# Antibody side chains at a helical surface of Cas2

The target is the CRISPR-associated endoribonuclease Cas2 from Deinococcus: MTGRREVVVAFDTPSDRRRRRFTRLVSRYGVRVQRSVFLLSGSAAELRGVWAELERVVDPAVDLLLMTAVVPGAWWQAGAVRALDVPLVAAF

The starting binder is an antibody Fv: VH: QVQLVQSGAEVKKPGASVKVSCKASGYTFTDYIINWVRQATGQGLEWMGWMKLTTGSTGYAQKFQGRVTMTRNTSISTAYMELSSLRSEDTAVYYCAREPYGDDDDDYYGMDVWGQGTTVTVSS VL: QSVLTQPPSVSAAPGQKVTISCSGSSSNIGRHEVYWYQQLPGTAPKLLIYSDSNRPSGIPDRFSGSKSGTSATLGITGLQTGDEADYYCGTLELVSGISFVFGGGTKLTVL

Computed backbone of the complex, before any changes:
């Protein structure tokens, strides 16, 4: 579908408050794939908005924040299946 | 003791600029985000943008892109909002409001302390 | 023409209950946390509810917030004449980039 993008968002923060805030935001646009790692989907405008909001909250002295584009279906993932929103993909 | 004190009322002509100041006291200024919100007479609240006070990064409402500039001077705990190319529709009360993002207190968010407001009148 | 629609006014007698609605869409209320602000006449707004239903310290429990789908509701019980104010809902809307949006406001009159 044209106009839709997929990105991976990852964050690392010592703050429980900021971690909860990051998680709430990104969970509205995607699914958790690992602890503090999410696969998001949305329009370019929506994803720019998500980034801007993450940047608004981030503490640049101690937090790490990454958003990068991914090619849909072109990644490897393995591990235990859980009762979470995280999909397990054993092979492509 | 926590408070935001804004600069006094301004009267401006169309096409001019206005710069409103917002001085914080009673807390650590750079632990917060400052939001700017305006309210025309008899109208509702209109969000203009935010500034993260530790870095100076900003986010502006699309309506104000190109006309608003938010700055700060951390050494005097003061935030500023400058609006240029003023029109009569910009006549409003302008508020600053802080928003917590630190992790040292309650876990509530939102614009928890507001300045008293600065009336800006744009008339020809 | 606010993105978030509130009734322009509501009224009730002292001691009664009132609700104030805030209607949005899946791109704002349906995805993001809702905030409520009280503005007493002649004063700056005050945070009343955050994260849909939480009260800041100092806000009495007769104020409550809830959210269902794309709508949010502020409830006020035991109305007092000092509750006469304008009430605004607010939330994020990221469809057009960075944006925080307020509802049009609701004037509460206590008879």
């Amino acid at each position: 579908m044209t106009g839709r993008r997929e990105v991976v968002v990852a964050f690392d923060t010592p703050s429980d408050r900021r971690r909860r805030r990051f998680t709430r935001l990104v969970s509205r646009y995607g699914v958790r794939v690992q602890r503090s790692v999410f696969l998001l989907s949305g329009s370019a405008a929506e994803l720019r908005g998500v980034w801007a909001e993450l940047e608004r909250v981030v503490d640049p002295a101690v937090d790490l924040l990454l958003m990068t584009a991914v090619v849909p279906g072109a990644w490897w993932q393995a591990g235990a299946v859980r009762a979470l929103d995280v999909p397990l993909v054993a092979a492509f | 003791q926590v408070q935001l004190v804004q600069s006094g009322a301004e009267v401006k002509k169309p096409g001019a600029s206005v710069k409103v100041s917002c001085k914080a006291s009673g807390y650590t200024f750079t632990d917060y985000i400052i939001n700017w919100v305006r309210q025309a007479t008899g109208q509702g609240l209109e969000w203009m943008g935010w500034m993260k006070l530790t870095t100076g990064s900003t986010g502006y409402a699309q309506k104000f892109q190109g006309r608003v500039t938010m700055t700060r001077n951390t050494s005097i705990s003061t935030a500023y909002m400058e609006l240029s190319s003023l029109r009569s529709e910009d006549t409003a009360v302008y508020y600053c409001a802080r928003e917590p993002y630190g992790d040292d207190d309650d876990d509530y968010y939102g614009m928890d302390v507001w300045g008293q407001g600065t009336t800006v009148t744009v008339s020809s | 023409q606010s993105v978030l629609t509130q009734p322009p006014s509501v009224s009730a007698a002292p001691g009664q209950k009132v609700t104030i609605s805030c209607s949005g869409s899946s791109s704002n209320i349906g995805r993001h946390e809702v905030y409520w602000y009280q503005q007493l006449p002649g004063t700056a707004p005050k945070l009343l509810i955050y994260s849909d239903s939480n009260r800041p310290s100092g806000i009495p429990d007769r104020f409550s917030g809830s959210k269902s789908g794309t709508s949010a509701t502020l409830g006020i019980t035991g109305l007092q004449t000092g509750d006469e104010a304008d009430y605004y809902c607010g939330t994020l809307e990221l469809v057009s980039g960075i944006s925080f949006v307020f509802g049009g406001g609701t004037k509460l009159t206590v008879l």

The site spans two Cas2 helices and their neighboring loops. One helix presents R17, R18, R21, R24, R28 and Y29, while the other carries E46, E53, E55 and R56 and leads into a loop at V58–P60. All structures and effects on binding here are computed, not measured.

Numbering is sequential along each chain. Binder residues are marked VH or VL, and unmarked residues belong to Cas2. Each candidate is built on and compared with the reference, the best design so far.

## CDR-H2 and the light-chain loops

What happens when VH K52→R is paired with VL R31→L?

Prediction: The pair is expected to hurt, and the start remains the reference. VH K52 hydrogen-bonds to the backbone of E55, R56 and V58, while VL R31 touches R28 and Y29 and forms a salt bridge with E46. Arginine may fit the backbone site poorly, and leucine cannot form the bridge. The candidate has no reliable modelled placement, however, and neither replacement can be blamed alone.

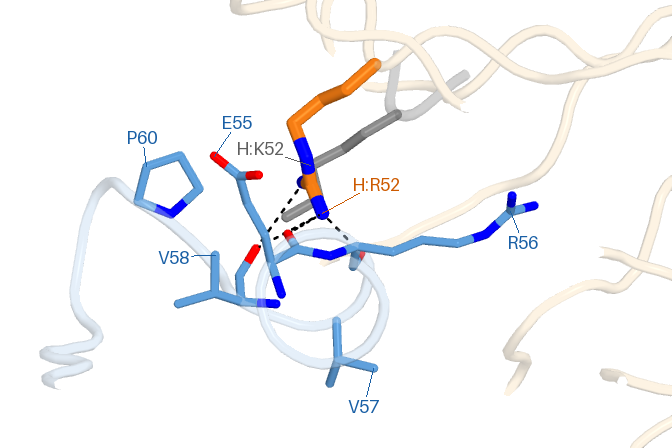
VH K52→R beside E55–V58 and P60, with the old side chain gray, the new one orange and target residues blue. Dashes in these pictures mark polar contacts in a single prediction; the description keeps to bonds found in a majority of the models.

How does VL I98→Y fare?

Prediction: It is expected to help greatly and gives a new reference. Isoleucine rests against A52, whereas tyrosine lies against E53 and R56 and hydrogen-bonds to R56. A broad ring with a polar tip probably suits these long, charged side chains. Elsewhere, VH Y101 gains contact with D59.

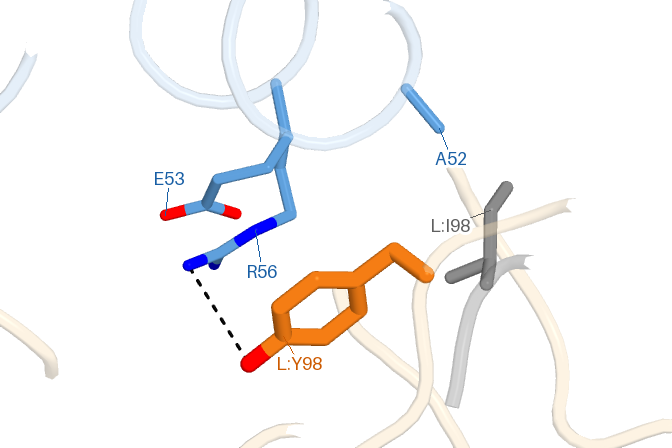
VL I98→Y with A52, E53 and R56.

What does VL V95→P do in the same loop?

Prediction: This replacement is expected to hurt badly and is dropped. Valine only grazes A45, yet with proline the Fv cannot be placed with confidence. So slight a contact does not explain the result; proline may distort the backbone that positions VL L94 and VL Y98.

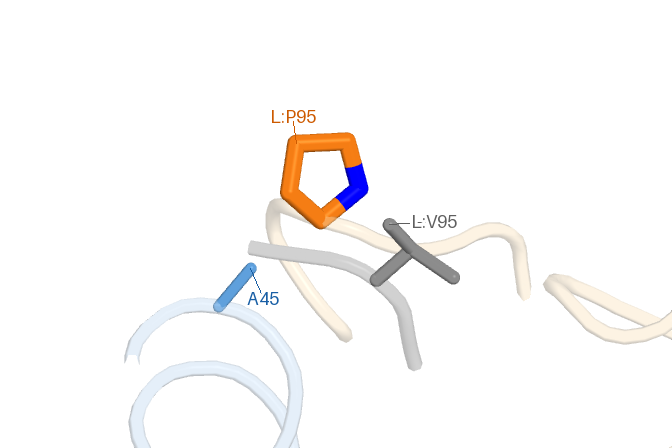
VL V95→P next to A45.

## The heavy-chain loops

What comes of combining VH K52→Y, VH Y101→N and VH D107→Q?

Prediction: Together they are expected to hurt severely, so the reference stands. Beforehand, VH K52 bonds to the target backbone, VH Y101 lies along V57–D59, and VH D107 brushes R17 and R20. No dependable arrangement emerges afterward. Losing the lysine's amine or the tyrosine's ring could account for this, but the candidate does not separate the effects.

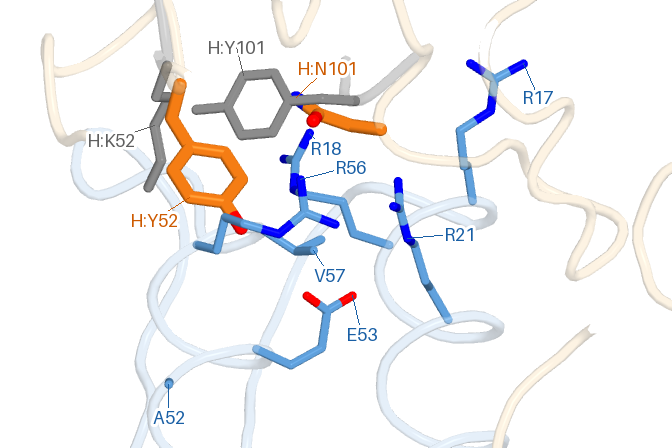
VH Y101→N and VH K52→Y, laid onto the reference pose, near R17, R18, R21, E53, R56 and V57.

What is the effect of VH E99→Q?

Prediction: It is expected to hurt greatly, and glutamate stays. VH E99 forms salt bridges with R21 and R56, while the glutamine candidate's position on Cas2 is uncertain. Because the two side chains are nearly the same size, the negative charge is probably what matters between these arginines.

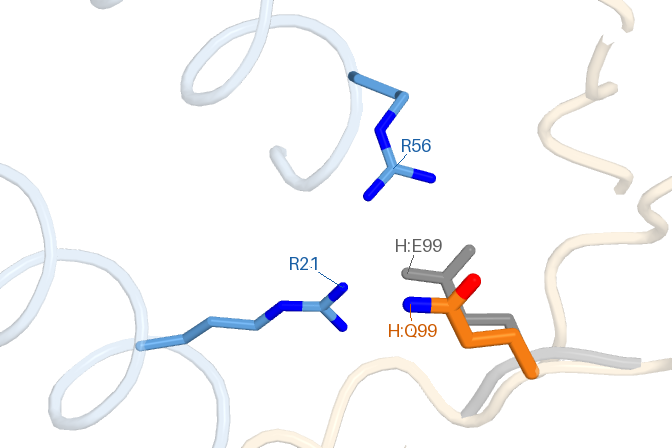
VH E99→Q, laid onto the reference pose, with R21 and R56.

How does the charge reversal VH D103→K turn out?

Prediction: The reversal is expected to help and is carried forward. Aspartate hydrogen-bonds to S15, whereas lysine forms a salt bridge with D59. Even at an arginine-rich site, a positive charge seems useful when it can reach an acidic partner. Meanwhile, R21 trades its salt bridge with VH E99 for one with VL E33.

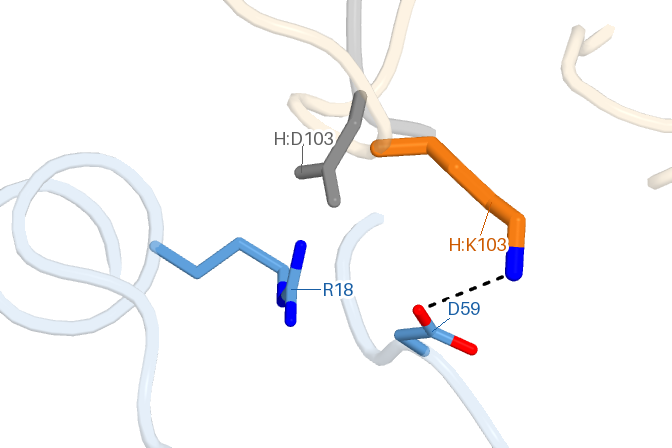
VH D103→K with R18 and D59, the old binder laid onto the new pose.

## CDR-L1 and the two CDR3 loops

What follows from VL H32→R?

Prediction: Arginine is expected to hurt badly, leaving the reference unchanged. Histidine sits against Y29 and hydrogen-bonds to it, while the candidate yields no trustworthy complex. The compact ring may provide a fit that a longer, charged side chain cannot reproduce.

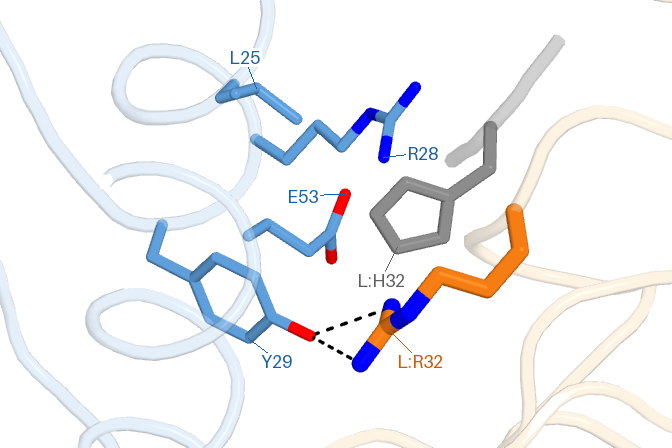
VL H32→R among L25, R28, Y29 and E53.

What if VH Y108→I and VL V95→S are made together?

Prediction: This candidate is expected to help and becomes the reference. VH Y108 contacts R17, R21 and V57, but isoleucine only skims R17. VL S95, like the valine before it, lightly touches S43, A45 and E46. Nearby, VH Y109 gains contact with R21, and VH D107 exchanges its salt bridge to R17 for a backbone hydrogen bond. These shifts do not clearly explain the gain, which belongs to the pair.

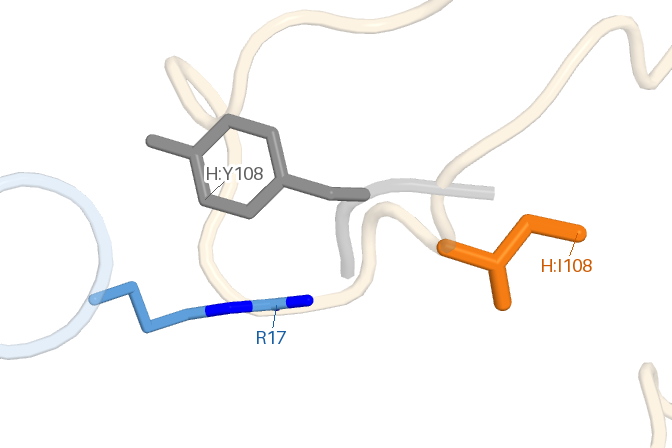
VH Y108→I beside R17, the old binder laid onto the new pose.

Where does VL S96→H leave the design?

Prediction: It is expected to make little difference, so serine is retained. Both side chains merely graze A45, which suggests that this position contributes little to the interface.

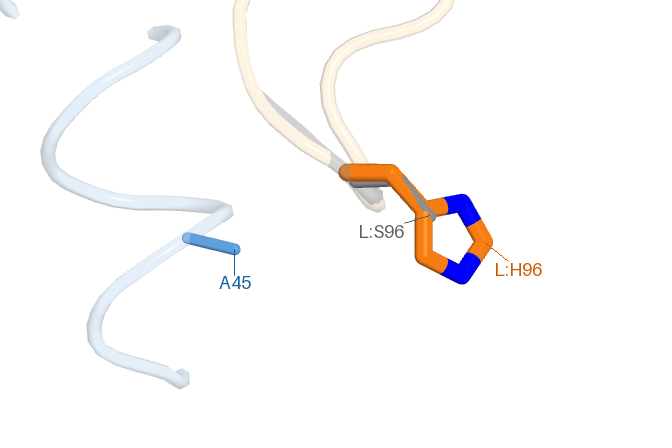
VL S96→H beside A45.

And what about VH Y101→L?

Prediction: Leucine is expected to hurt and is not kept. Tyrosine spreads across V57, V58 and D59, whereas leucine makes only glancing contact with R21 and R56. VH G102 also loses its backbone hydrogen bond to R18, and VL Y98 no longer rests against R56. Covering this patch seems to take a larger, flatter side chain.

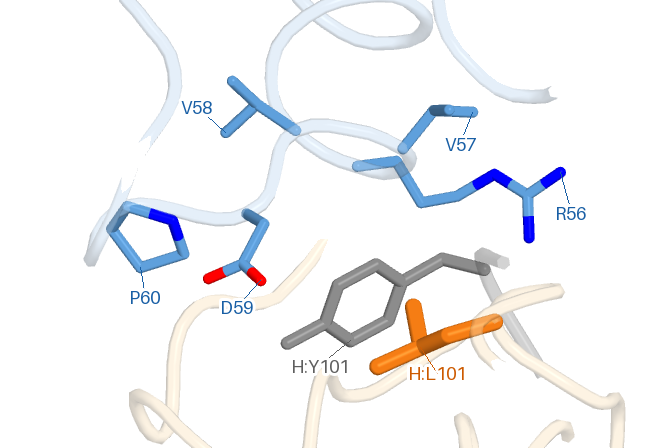
VH Y101→L alongside the stretch from R56 to P60.

## The surface around R21 and R56

How does VH K52→V compare with the reference?

Prediction: Valine is expected to hurt severely, and lysine stays. The lysine's hydrogen bonds to the backbone of E55, R56 and V58 are impossible for valine, and no convincing placement is found. Carbonyl oxygens exposed at a helix end are natural partners for a charged amine. That reading also fits the arginine and tyrosine candidates, although both carry other replacements.

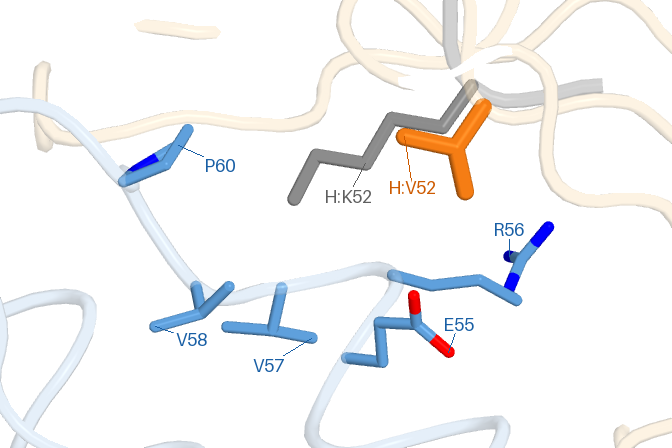
VH K52→V, laid onto the reference pose, with E55–V58 and P60.

What results from VH Y101→W, VH I108→P and VH Y109→L?

Prediction: The trio is expected to help, and all three enter the reference. VH W101 keeps the contacts with V57–D59, reaches R18 and adds a backbone hydrogen bond to R21. VH P108 brushes R17, as isoleucine does. VH L109 still lies against R17 and R21 but lacks tyrosine's hydrogen bond to R17. Tryptophan's wider ring is a plausible contributor, though no candidate tests it alone.

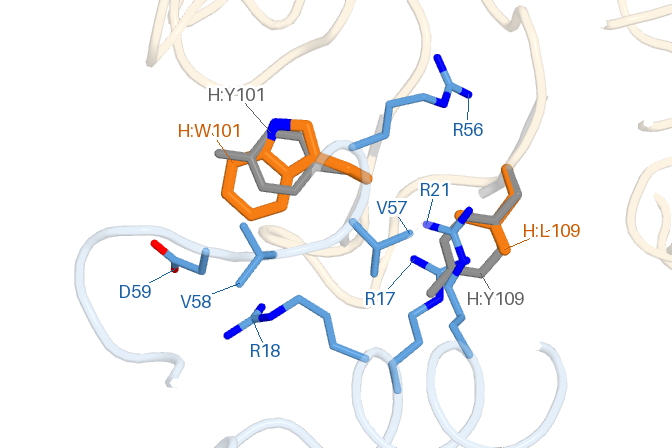
VH Y101→W and VH Y109→L with R17, R18, R21 and R56–D59.

What does VL L92→R bring?

Prediction: It is expected to hurt, so leucine remains. Both side chains contact E53, and arginine adds a salt bridge to it. However, the new charge sits close to R21 and R56, and VL Y98 loses its hydrogen bond to E53. Repulsion and the lost bond probably outweigh the bridge.

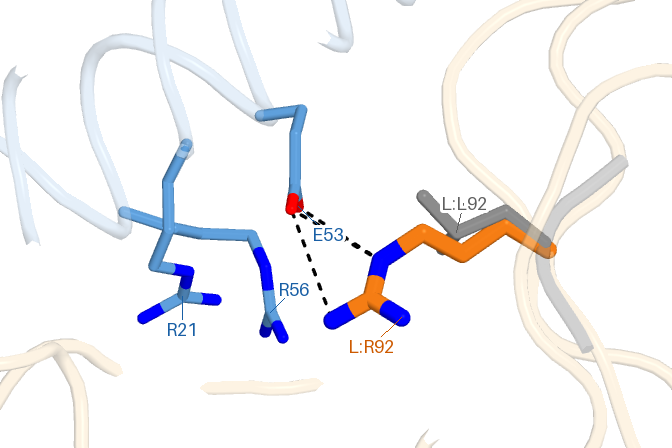
VL L92→R with R21, E53 and R56.

How do VH L109→Y, VL L92→F and VL Y98→L work in combination?

Prediction: They are expected to hurt greatly, and none is adopted. VH Y109 regains its hydrogen bond to R17, and VL F92 leans on R56 instead of E53. VL L98 still touches A52 and E53 but gives up the contact with R56 and the hydrogen bonds to E53 and R56. Given the earlier benefit of VL Y98, its removal is a likely cause, though the others may contribute.

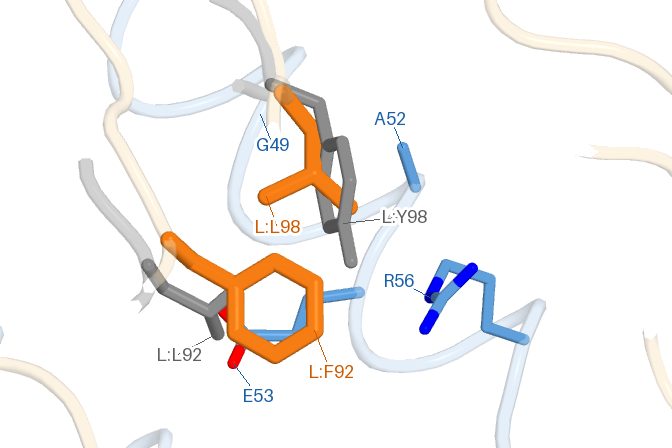
VL Y98→L and VL L92→F near G49, A52, E53 and R56.

What happens with VH S57→G?

Prediction: Binding is expected to stay about the same, and the reference holds. Serine hydrogen-bonds to E55, while glycine makes no consistent contact. That bond appears to be worth little, perhaps because water can serve E55 equally well.

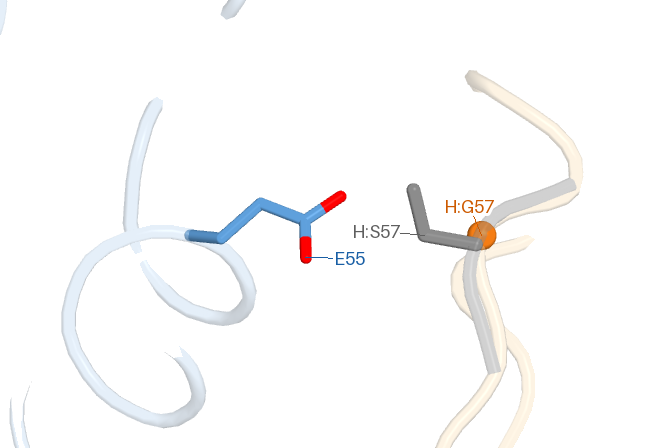
VH S57→G beside E55.

## The whole interface

The best design differs from the start by VH Y101→W, VH D103→K, VH Y108→P, VH Y109→L, VL V95→S and VL I98→Y. Together, these replacements are expected to help greatly.

Its sequence is: VH: QVQLVQSGAEVKKPGASVKVSCKASGYTFTDYIINWVRQATGQGLEWMGWMKLTTGSTGYAQKFQGRVTMTRNTSISTAYMELSSLRSEDTAVYYCAREPWGKDDDDPLGMDVWGQGTTVTVSS VL: QSVLTQPPSVSAAPGQKVTISCSGSSSNIGRHEVYWYQQLPGTAPKLLIYSDSNRPSGIPDRFSGSKSGTSATLGITGLQTGDEADYYCGTLELSSGYSFVFGGGTKLTVL

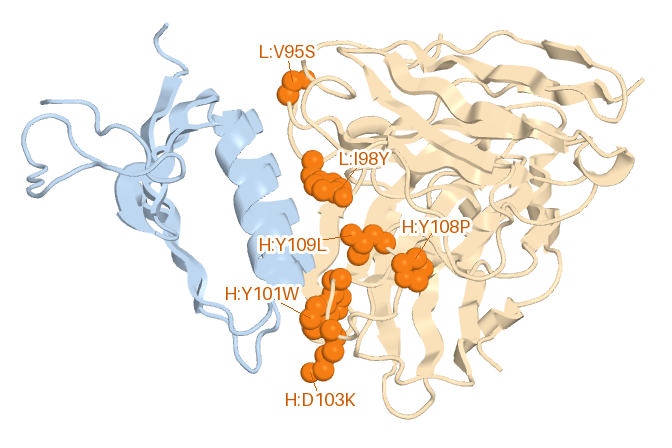
The final complex, with Cas2 pale blue, the binder pale orange and side chains that differ from the start as orange spheres.

The predictions favor a binder that surrounds R56 with complementary chemistry: lysine at VH 52 for the backbone at the helix end, a negative charge at VH 99, and tyrosine at VL 98 for both surface contact and hydrogen bonds. Around that center, they favor a large aromatic at VH 101 across V57–D59, lysine at VH 103 near D59, and histidine at VL 32 against Y29. VL 96 and VH 57 appear more tolerant, and VH 108 and VH 109 need not be aromatic.

They argue against replacing VH K52, neutralizing VH E99, shrinking the rings at VH 101 or VL 98, and introducing proline at VL 95 or arginine at VL 32. An added positive charge is best kept away from VL 92, where the acidic partner E53 has R21 and R56 close by.